# Shaping a minibinder for a bacterial Putative restriction endonuclease domain

A tyrosine is the lone aromatic residue of this site, on a helix that also carries methionines and leucines. The target is a bacterial protein annotated as containing a putative restriction endonuclease domain, and the binder is a helical minibinder of 70 residues.

Target sequence: MSDIFNGELTDKENLGALHGYTCSLLVMALMNYILPRELGIILDSSTAFTMKNGNKRSPDISFASRDKLKGLTELPDGFLDGSPDLAIEVLSPNNTIAEIDQKIVEYFENGSRLVWVINLKLRYVLVYRSALEPDRLLKQSDSLRW

Starting design: MTPEEILEALDNADDEEQREIIDELNAEYKRILKAIGESGDDDENRESQAELKAMLKLFAELQFRRFRRR

Here is the predicted structure of the unmutated complex.
């Protein structure tokens, strides 16, 4: 976590690279936690989830639990039905609040149990356990829990 | 090594050998990320970005295989 917030890529010219770099570091950190515990899988933004209304959403990072993966003999190339158990959105400077709020509502309506919204510029994490409002605001030194 | 060769090696490894292979993959992933962060040049980053994407796909497959073993 601290490496993400202390990254050398806080320069304005490289804000897009900071987003990609941060997402990549977070995938690695989460995968290293999940893998020895065999809880499910961590996925990057190349995986999309199909919502009940047909919308397709690709969280920056997602976690799919044993229940979500039940019955699969291989990872599908493309899409999983419903939302991941955890969806993580890493804000870029061009994201609007309305866009993020809409995604959060869709994730919870489609089966997510937890959503993290990461603000790299202001160095905080919003933890949502429901679509209404975030339950917690975590700062750089805090621990993220499942 | 190719992604397929790495996955085959992990399938044949005991728990300690798997941990060692995963540690090497994590080190390679960090090296690739460092190369991307140090370069501002698209041409220099194109190969590293492809390597990163390949490693992310490998990580997803690795997680799925370990999950399926149970």
């Amino acid at each position: 976590m601290s490496d993400i917030f202390n990254g050398e890529l806080t320069d304005k010219e490289n804000l897009g690279a900071l987003h990609g770099y941060t997402c990549s570091l977070l995938v690695m950190a989460l995968m290293n936690y999940i893998l020895p515990r065999e809880l499910g899988i961590i996925l990057d933004s190349s995986t999309a989830f199909t919502m009940k209304n047909g919308n397709k959403r690709s969280p920056d990072i997602s976690f799919a639990s044993r229940d979500k993966l039940k019955g699969l003999t291989e990872l599908p190339d493309g899409f999983l039905d419903g939302s991941p158990d955890l969806a993580i959105e890493v804000l870029s400077p061009n994201n609007t609040i309305a866009e993020i709020d809409q995604k959060i509502v869709e994730y919870f309506e489609n089966g997510s149990r937890l959503v993290w919204v990461i603000n790299l510029k202001l160095r905080y994490v919003l933890v949502y356990r429901s679509a209404l409002e975030p339950d917690r605001l975590l700062k750089q030194s805090d621990s993220l829990r499942w | 090594m190719t992604p397929e060769e790495i996955l085959e090696a992990l399938d044949n490894a005991d728990d300690e050998e798997q941990r060692e292979i995963i540690d090497e993959l994590n080190a390679e992933y960090k090296r690739i990320l460092k190369a991307i962060g140090e370069s501002g040049d698209d041409d220099e980053n194109r190969e590293s970005q492809a390597e990163l994407k390949a490693m992310l796909k490998l990580f997803a497959e690795l997680q799925f295989r370990r999950f399926r073993r149970r």

Every structure and binding outcome here comes from a prediction model, not from measurement. Each candidate is made from, and compared with, the working design, meaning the best so far. Substitutions are always in the binder, and target residues are marked as such.

## The binder's second and third helices

What does Y29E do in helix 2? The model cannot place the starting design reliably, so Y29 has no known partners.

Prediction: The substitution is harmful. The placement stays uncertain, leaving no contacts to explain the loss.

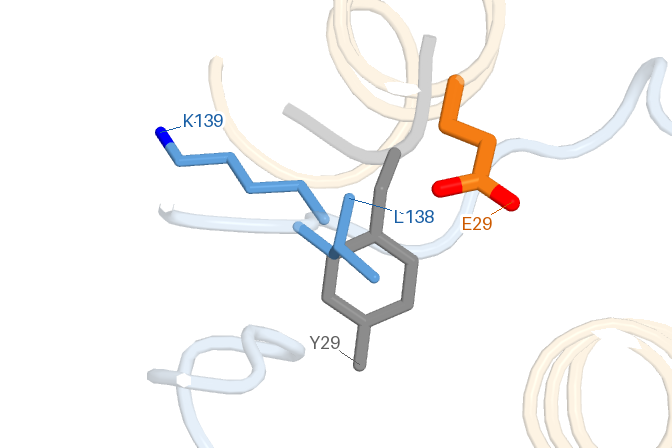
Y29E near target L138 and K139, with the old binder laid onto the new pose (old side chain gray, new one orange, target residues blue). The close-ups each come from a single predicted structure, whose polar contacts are dashed; the text counts only contacts that most of the models share.

How does Q63M fare in helix 3, where Q63 also has no established contacts?

Prediction: The candidate is a poorer predicted binder. Methionine adds nonpolar surface, but no dependable pose emerges.

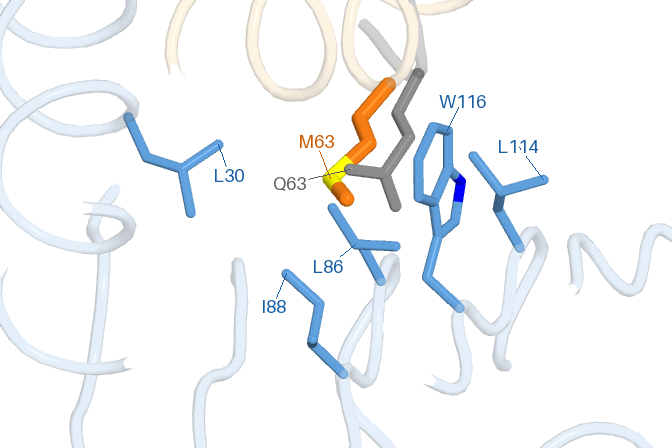
Q63M near target L30, L86, I88, L114 and W116, with the old binder laid onto the new pose.

What happens when Y29F, F64D and R66V are made together, all at positions without known partners?

Prediction: The modelled interaction gets weaker. The pose is still unresolved, and no single substitution can be blamed.

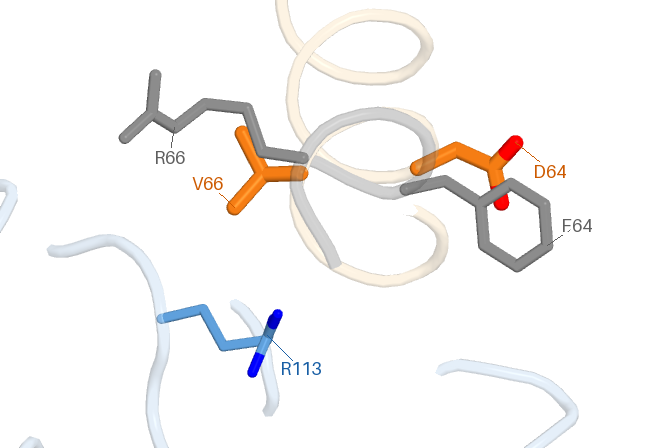
F64D and R66V near target R113, with the old binder laid onto the new pose.

What follows if Y29P replaces that same unplaced tyrosine?

Prediction: This candidate is less likely to bind, by the model, and remains unplaced. Proline may disturb helix 2, though glutamate also lost here, so removing the tyrosine could itself matter.

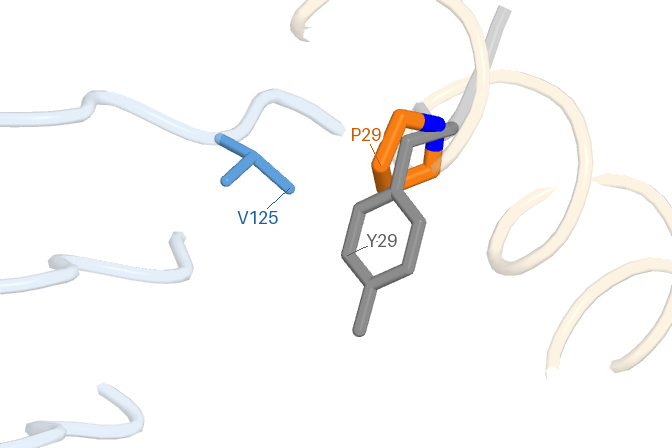
Y29P near target V125, with the old binder laid onto the new pose.

What is the effect of F64Y, which adds a hydroxyl to a ring with no established contacts?

Prediction: It is a predicted loss, which the uncertain pose cannot explain. The starting design remains the working design.

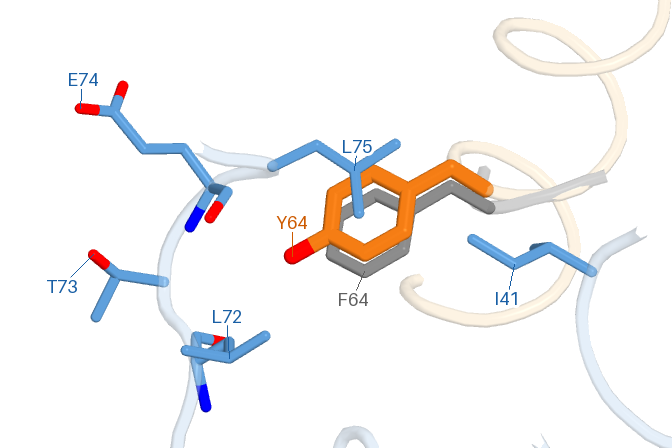
F64Y with target I41, L72, T73, E74 and L75.

## Along binder helix 3

How does Q49M compare, given that Q49 has no known partner?

Prediction: The modelled interaction gets much stronger. The binder now takes a definite pose, with M49 lying against target G20. Glycine leaves a shallow space on a helix, which a flexible, nonpolar side chain probably fills better than a polar amide. Q49M enters the working design.

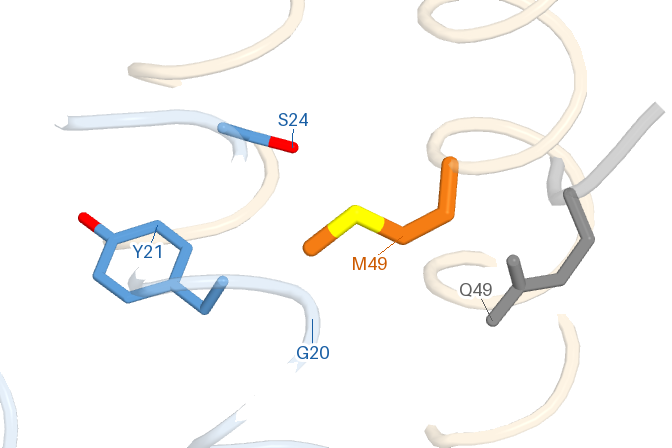
Q49M with target G20, Y21 and S24.

What do K57P, F59W and E61R do together? K57 grazes target S46, F59 rests on target M31 and L35, and E61 brushes target L75.

Prediction: The combination is very harmful, and the pose becomes unreliable. A mid-helix proline, a bulkier ring and a reversed charge are all plausible causes that this candidate cannot separate.

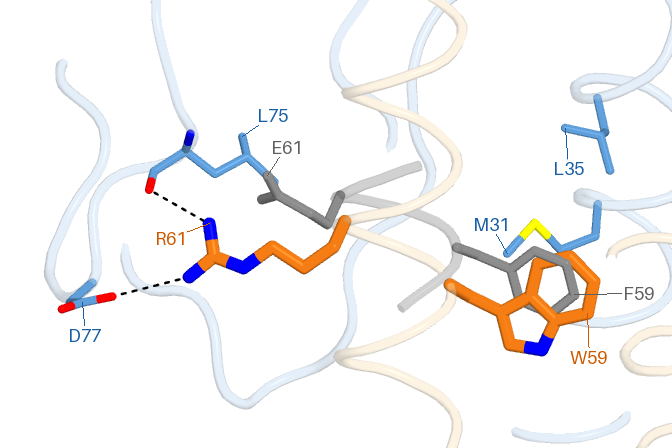
F59W and E61R with target M31, L35, L75 and D77.

## The middle of binder helix 2

What comes of K30F? K30 lies along target M28 and hydrogen-bonds to target N32.

Prediction: The candidate is far less likely to bind, by the model, which can no longer place it. A rigid ring may fit poorly where lysine offers a slender chain with a polar tip.

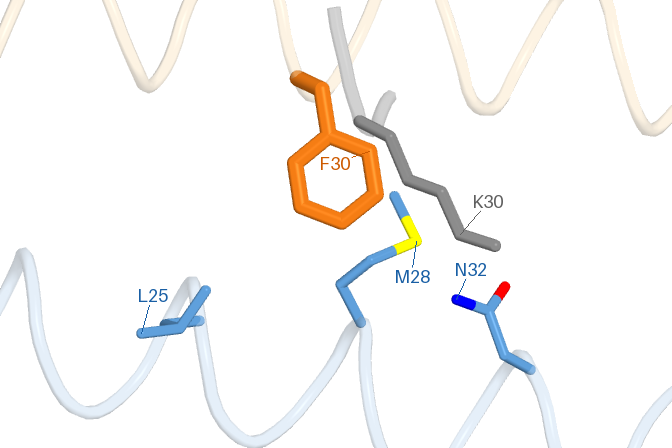
K30F with target L25, M28 and N32.

How does N26F fare one turn away, where N26 touches target L35?

Prediction: This is a large predicted gain. F26 spreads across target M28, M31, N32 and L35, a mostly nonpolar patch that likely suits a ring better than a small amide. The gain comes although K30 loses its hydrogen bond, F59 leaves target L35, binder R66 loses packing with target E38, and D15 nears the like charge of target E38. N26F joins Q49M in the working design.

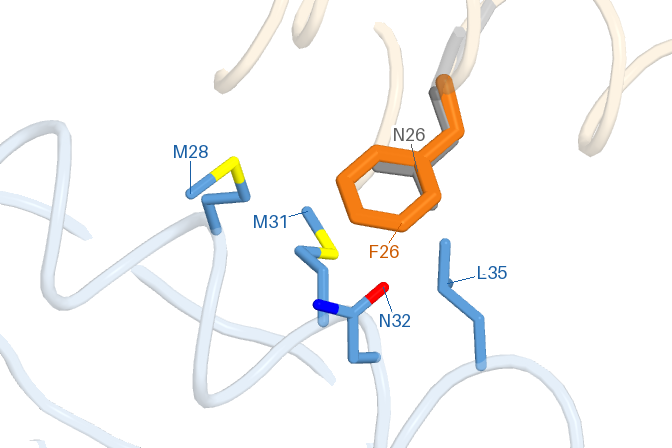
N26F with target M28, M31, N32 and L35.

What does Y29M do? In the working design, Y29 meets target V27 and M28 and hydrogen-bonds to the backbone of target S24.

Prediction: The result is a much poorer predicted binder, with no settled pose. Methionine is nonpolar but lacks the ring and the hydroxyl, and either may be needed.

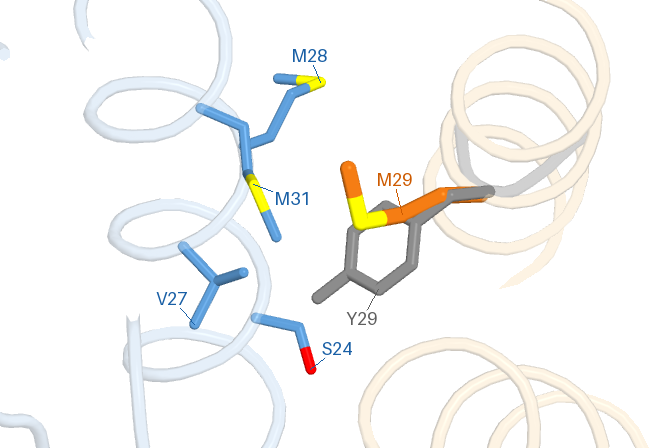
Y29M with target S24, V27, M28 and M31, the variant laid onto the earlier design's pose.

## Both helices and the loop between them

What happens with K30R, M49F and L52I? K30 touches target M28, M49 covers target G20 and Y21, and L52 skims target S24.

Prediction: The modelled interaction gets much weaker. R30 only grazes target M28, F49 extends its contacts to target A17, and I52 still skims target S24. Elsewhere, Y29 trades target V27 for S24, L33 leaves target M28, and Q63 reaches target M31 and I41. Bulkier side chains may shift helix 2, but no substitution is isolated.

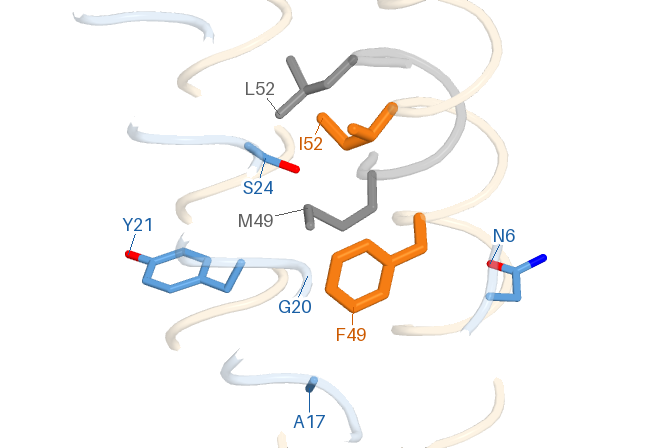
M49F and L52I with target N6, A17, G20, Y21 and S24.

How do R19K, G37Y and F67L fare together? R19 brushes target E38, G37 brushes target Y21, and F67 sits against target E38, G40, R66 and L69.

Prediction: The set is very harmful, despite some new contacts. Y37 leans on target Y21, while K19 has no lasting partner. L67 gives up target L69 but makes a backbone hydrogen bond to target R66. I22 leaves target L35 and Y29 leaves target V27, so helix 2 may again be displaced, though the responsible substitution is unclear.

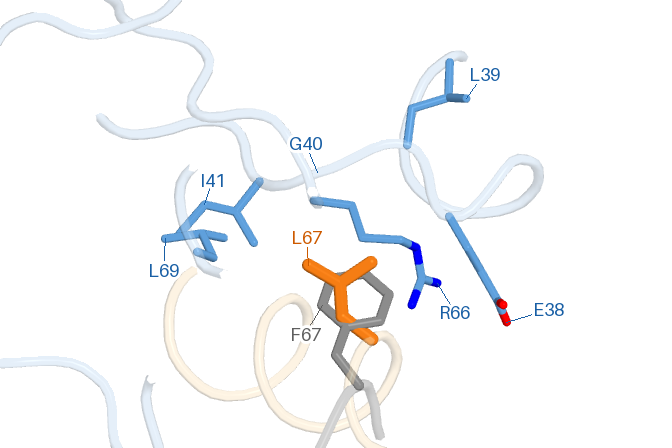
F67L with target E38, L39, G40, I41, R66 and L69.

What is the effect of F26S, I36L and M49A? F26 spans target M28, M31, N32 and L35, I36 touches target Y21, and M49 covers target G20 and Y21.

Prediction: This is a large predicted loss. L36 keeps its partner, but S26 only just reaches target L35 and A49 falls out of contact. K30 regains its hydrogen bond and K53 forms a salt bridge with target D44, without making up the difference. Lost packing at 26 and 49 is the likely cause, since each position gave a gain alone, though their shares are unknown.

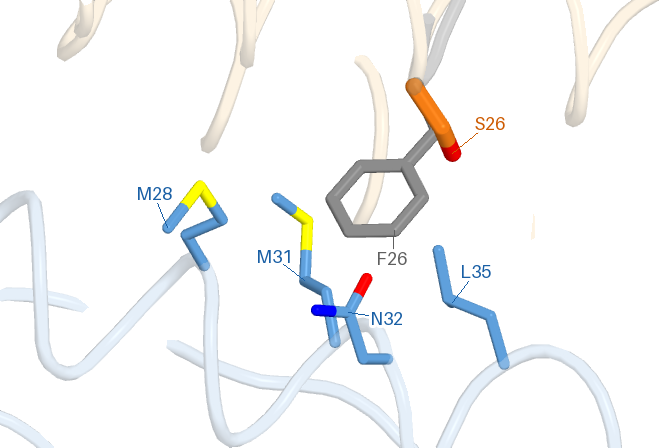
F26S with target M28, M31, N32 and L35.

What does D43E do, at a helix 3 position with no lasting target contact?

Prediction: It is harmless, with about the same predicted binding, and is not carried forward. E43 also stays clear of the target and keeps the same charge. D15 moves away from target E38 with no evident benefit.

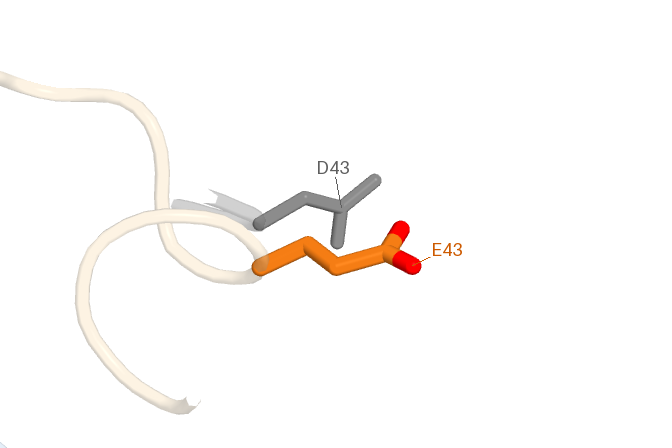
D43E, with no target residue close enough to be drawn.

How does Y29T compare? Y29 still touches target V27 and M28 and bonds to the backbone of target S24.

Prediction: The candidate is much less likely to bind, by the model, and its placement becomes uncertain. Threonine has a hydroxyl but little reach, and it favors helices weakly. Together with the other losses at 29, this suggests that the position needs tyrosine's size and shape.

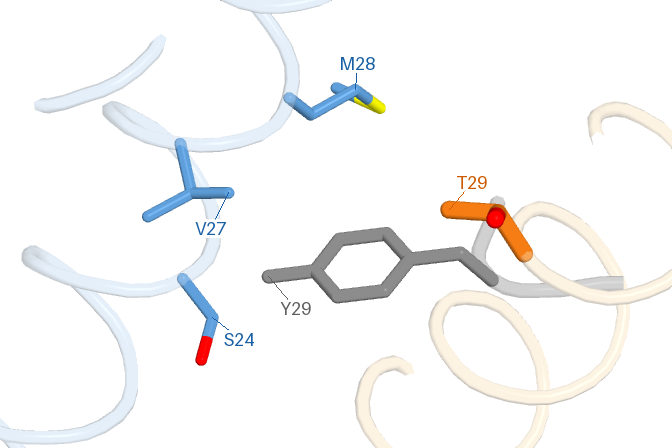
Y29T with target S24, V27 and M28, the variant laid onto the earlier design's pose.

What follows from G40D, F59L and F67L? Binder G40 is in a loop away from the target, F59 touches target M31, and F67 meets target E38, G40, R66 and L69.

Prediction: The combination is helpful and becomes the working design. D40 stays out of contact, L59 keeps target M31, and L67 keeps its partners except target L69. K30 hydrogen-bonds to target N32 again, Q63 reaches target I41 and R70 lies against target E38, while Y29 leaves target M28. The smaller leucines may let helix 3 settle, but none of the substitutions can claim the credit. F67L also appeared in a losing candidate, so the accompanying changes matter.

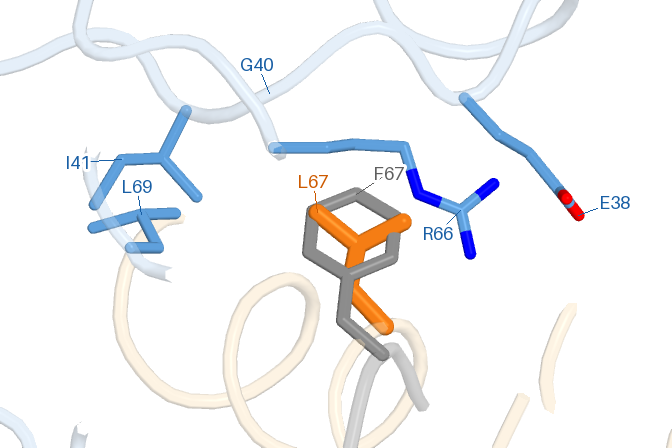
F67L with target E38, G40, I41, R66 and L69.

## The whole interface

The best design carries N26F, G40D, Q49M, F59L and F67L. It is a far better predicted binder than the start, and the model is confident of its interface.

Final design: MTPEEILEALDNADDEEQREIIDELFAEYKRILKAIGESDDDDENRESMAELKAMLKLLAELQFRRLRRR

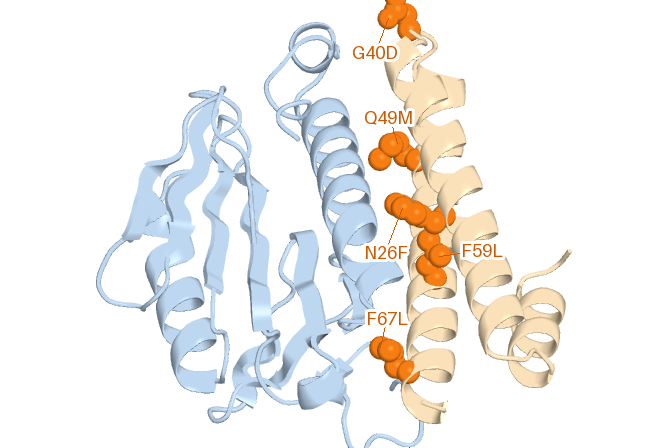
The final complex, with the target pale blue, the binder pale orange and side chains that differ from the start as orange spheres.

The predictions favor nonpolar coverage of the target helix running from G20 to L35. The clearest evidence is for an aromatic ring at binder position 26, over target M28, M31, N32 and L35, and a methionine at 49, over target G20 and Y21. Between them, the model prefers tyrosine at 29, against target V27, and lysine at 30, beside target M28 and N32. Binder I22, L33 and I36 extend this nonpolar face, though their roles are not isolated.

Helix 3 supplies the rest, with less direct evidence. Binder L56, L59, A60 and Q63 cover the region around target V27, M31, I41 and I42, and F64 nestles among target L69 and the L72 to L75 loop. Binder L67 lies by target E38, G40 and R66, while binder R66 and R70 form salt bridges with target E38.

The predictions argue against replacing Y29, putting a ring at 30, or shrinking 26 and 49 together, and both candidates containing a new helix proline lose. They favor preserving the main nonpolar contacts over collecting extra polar ones, and they tolerate like charges nearby, such as binder D15 and D42 close to target E38 and E13.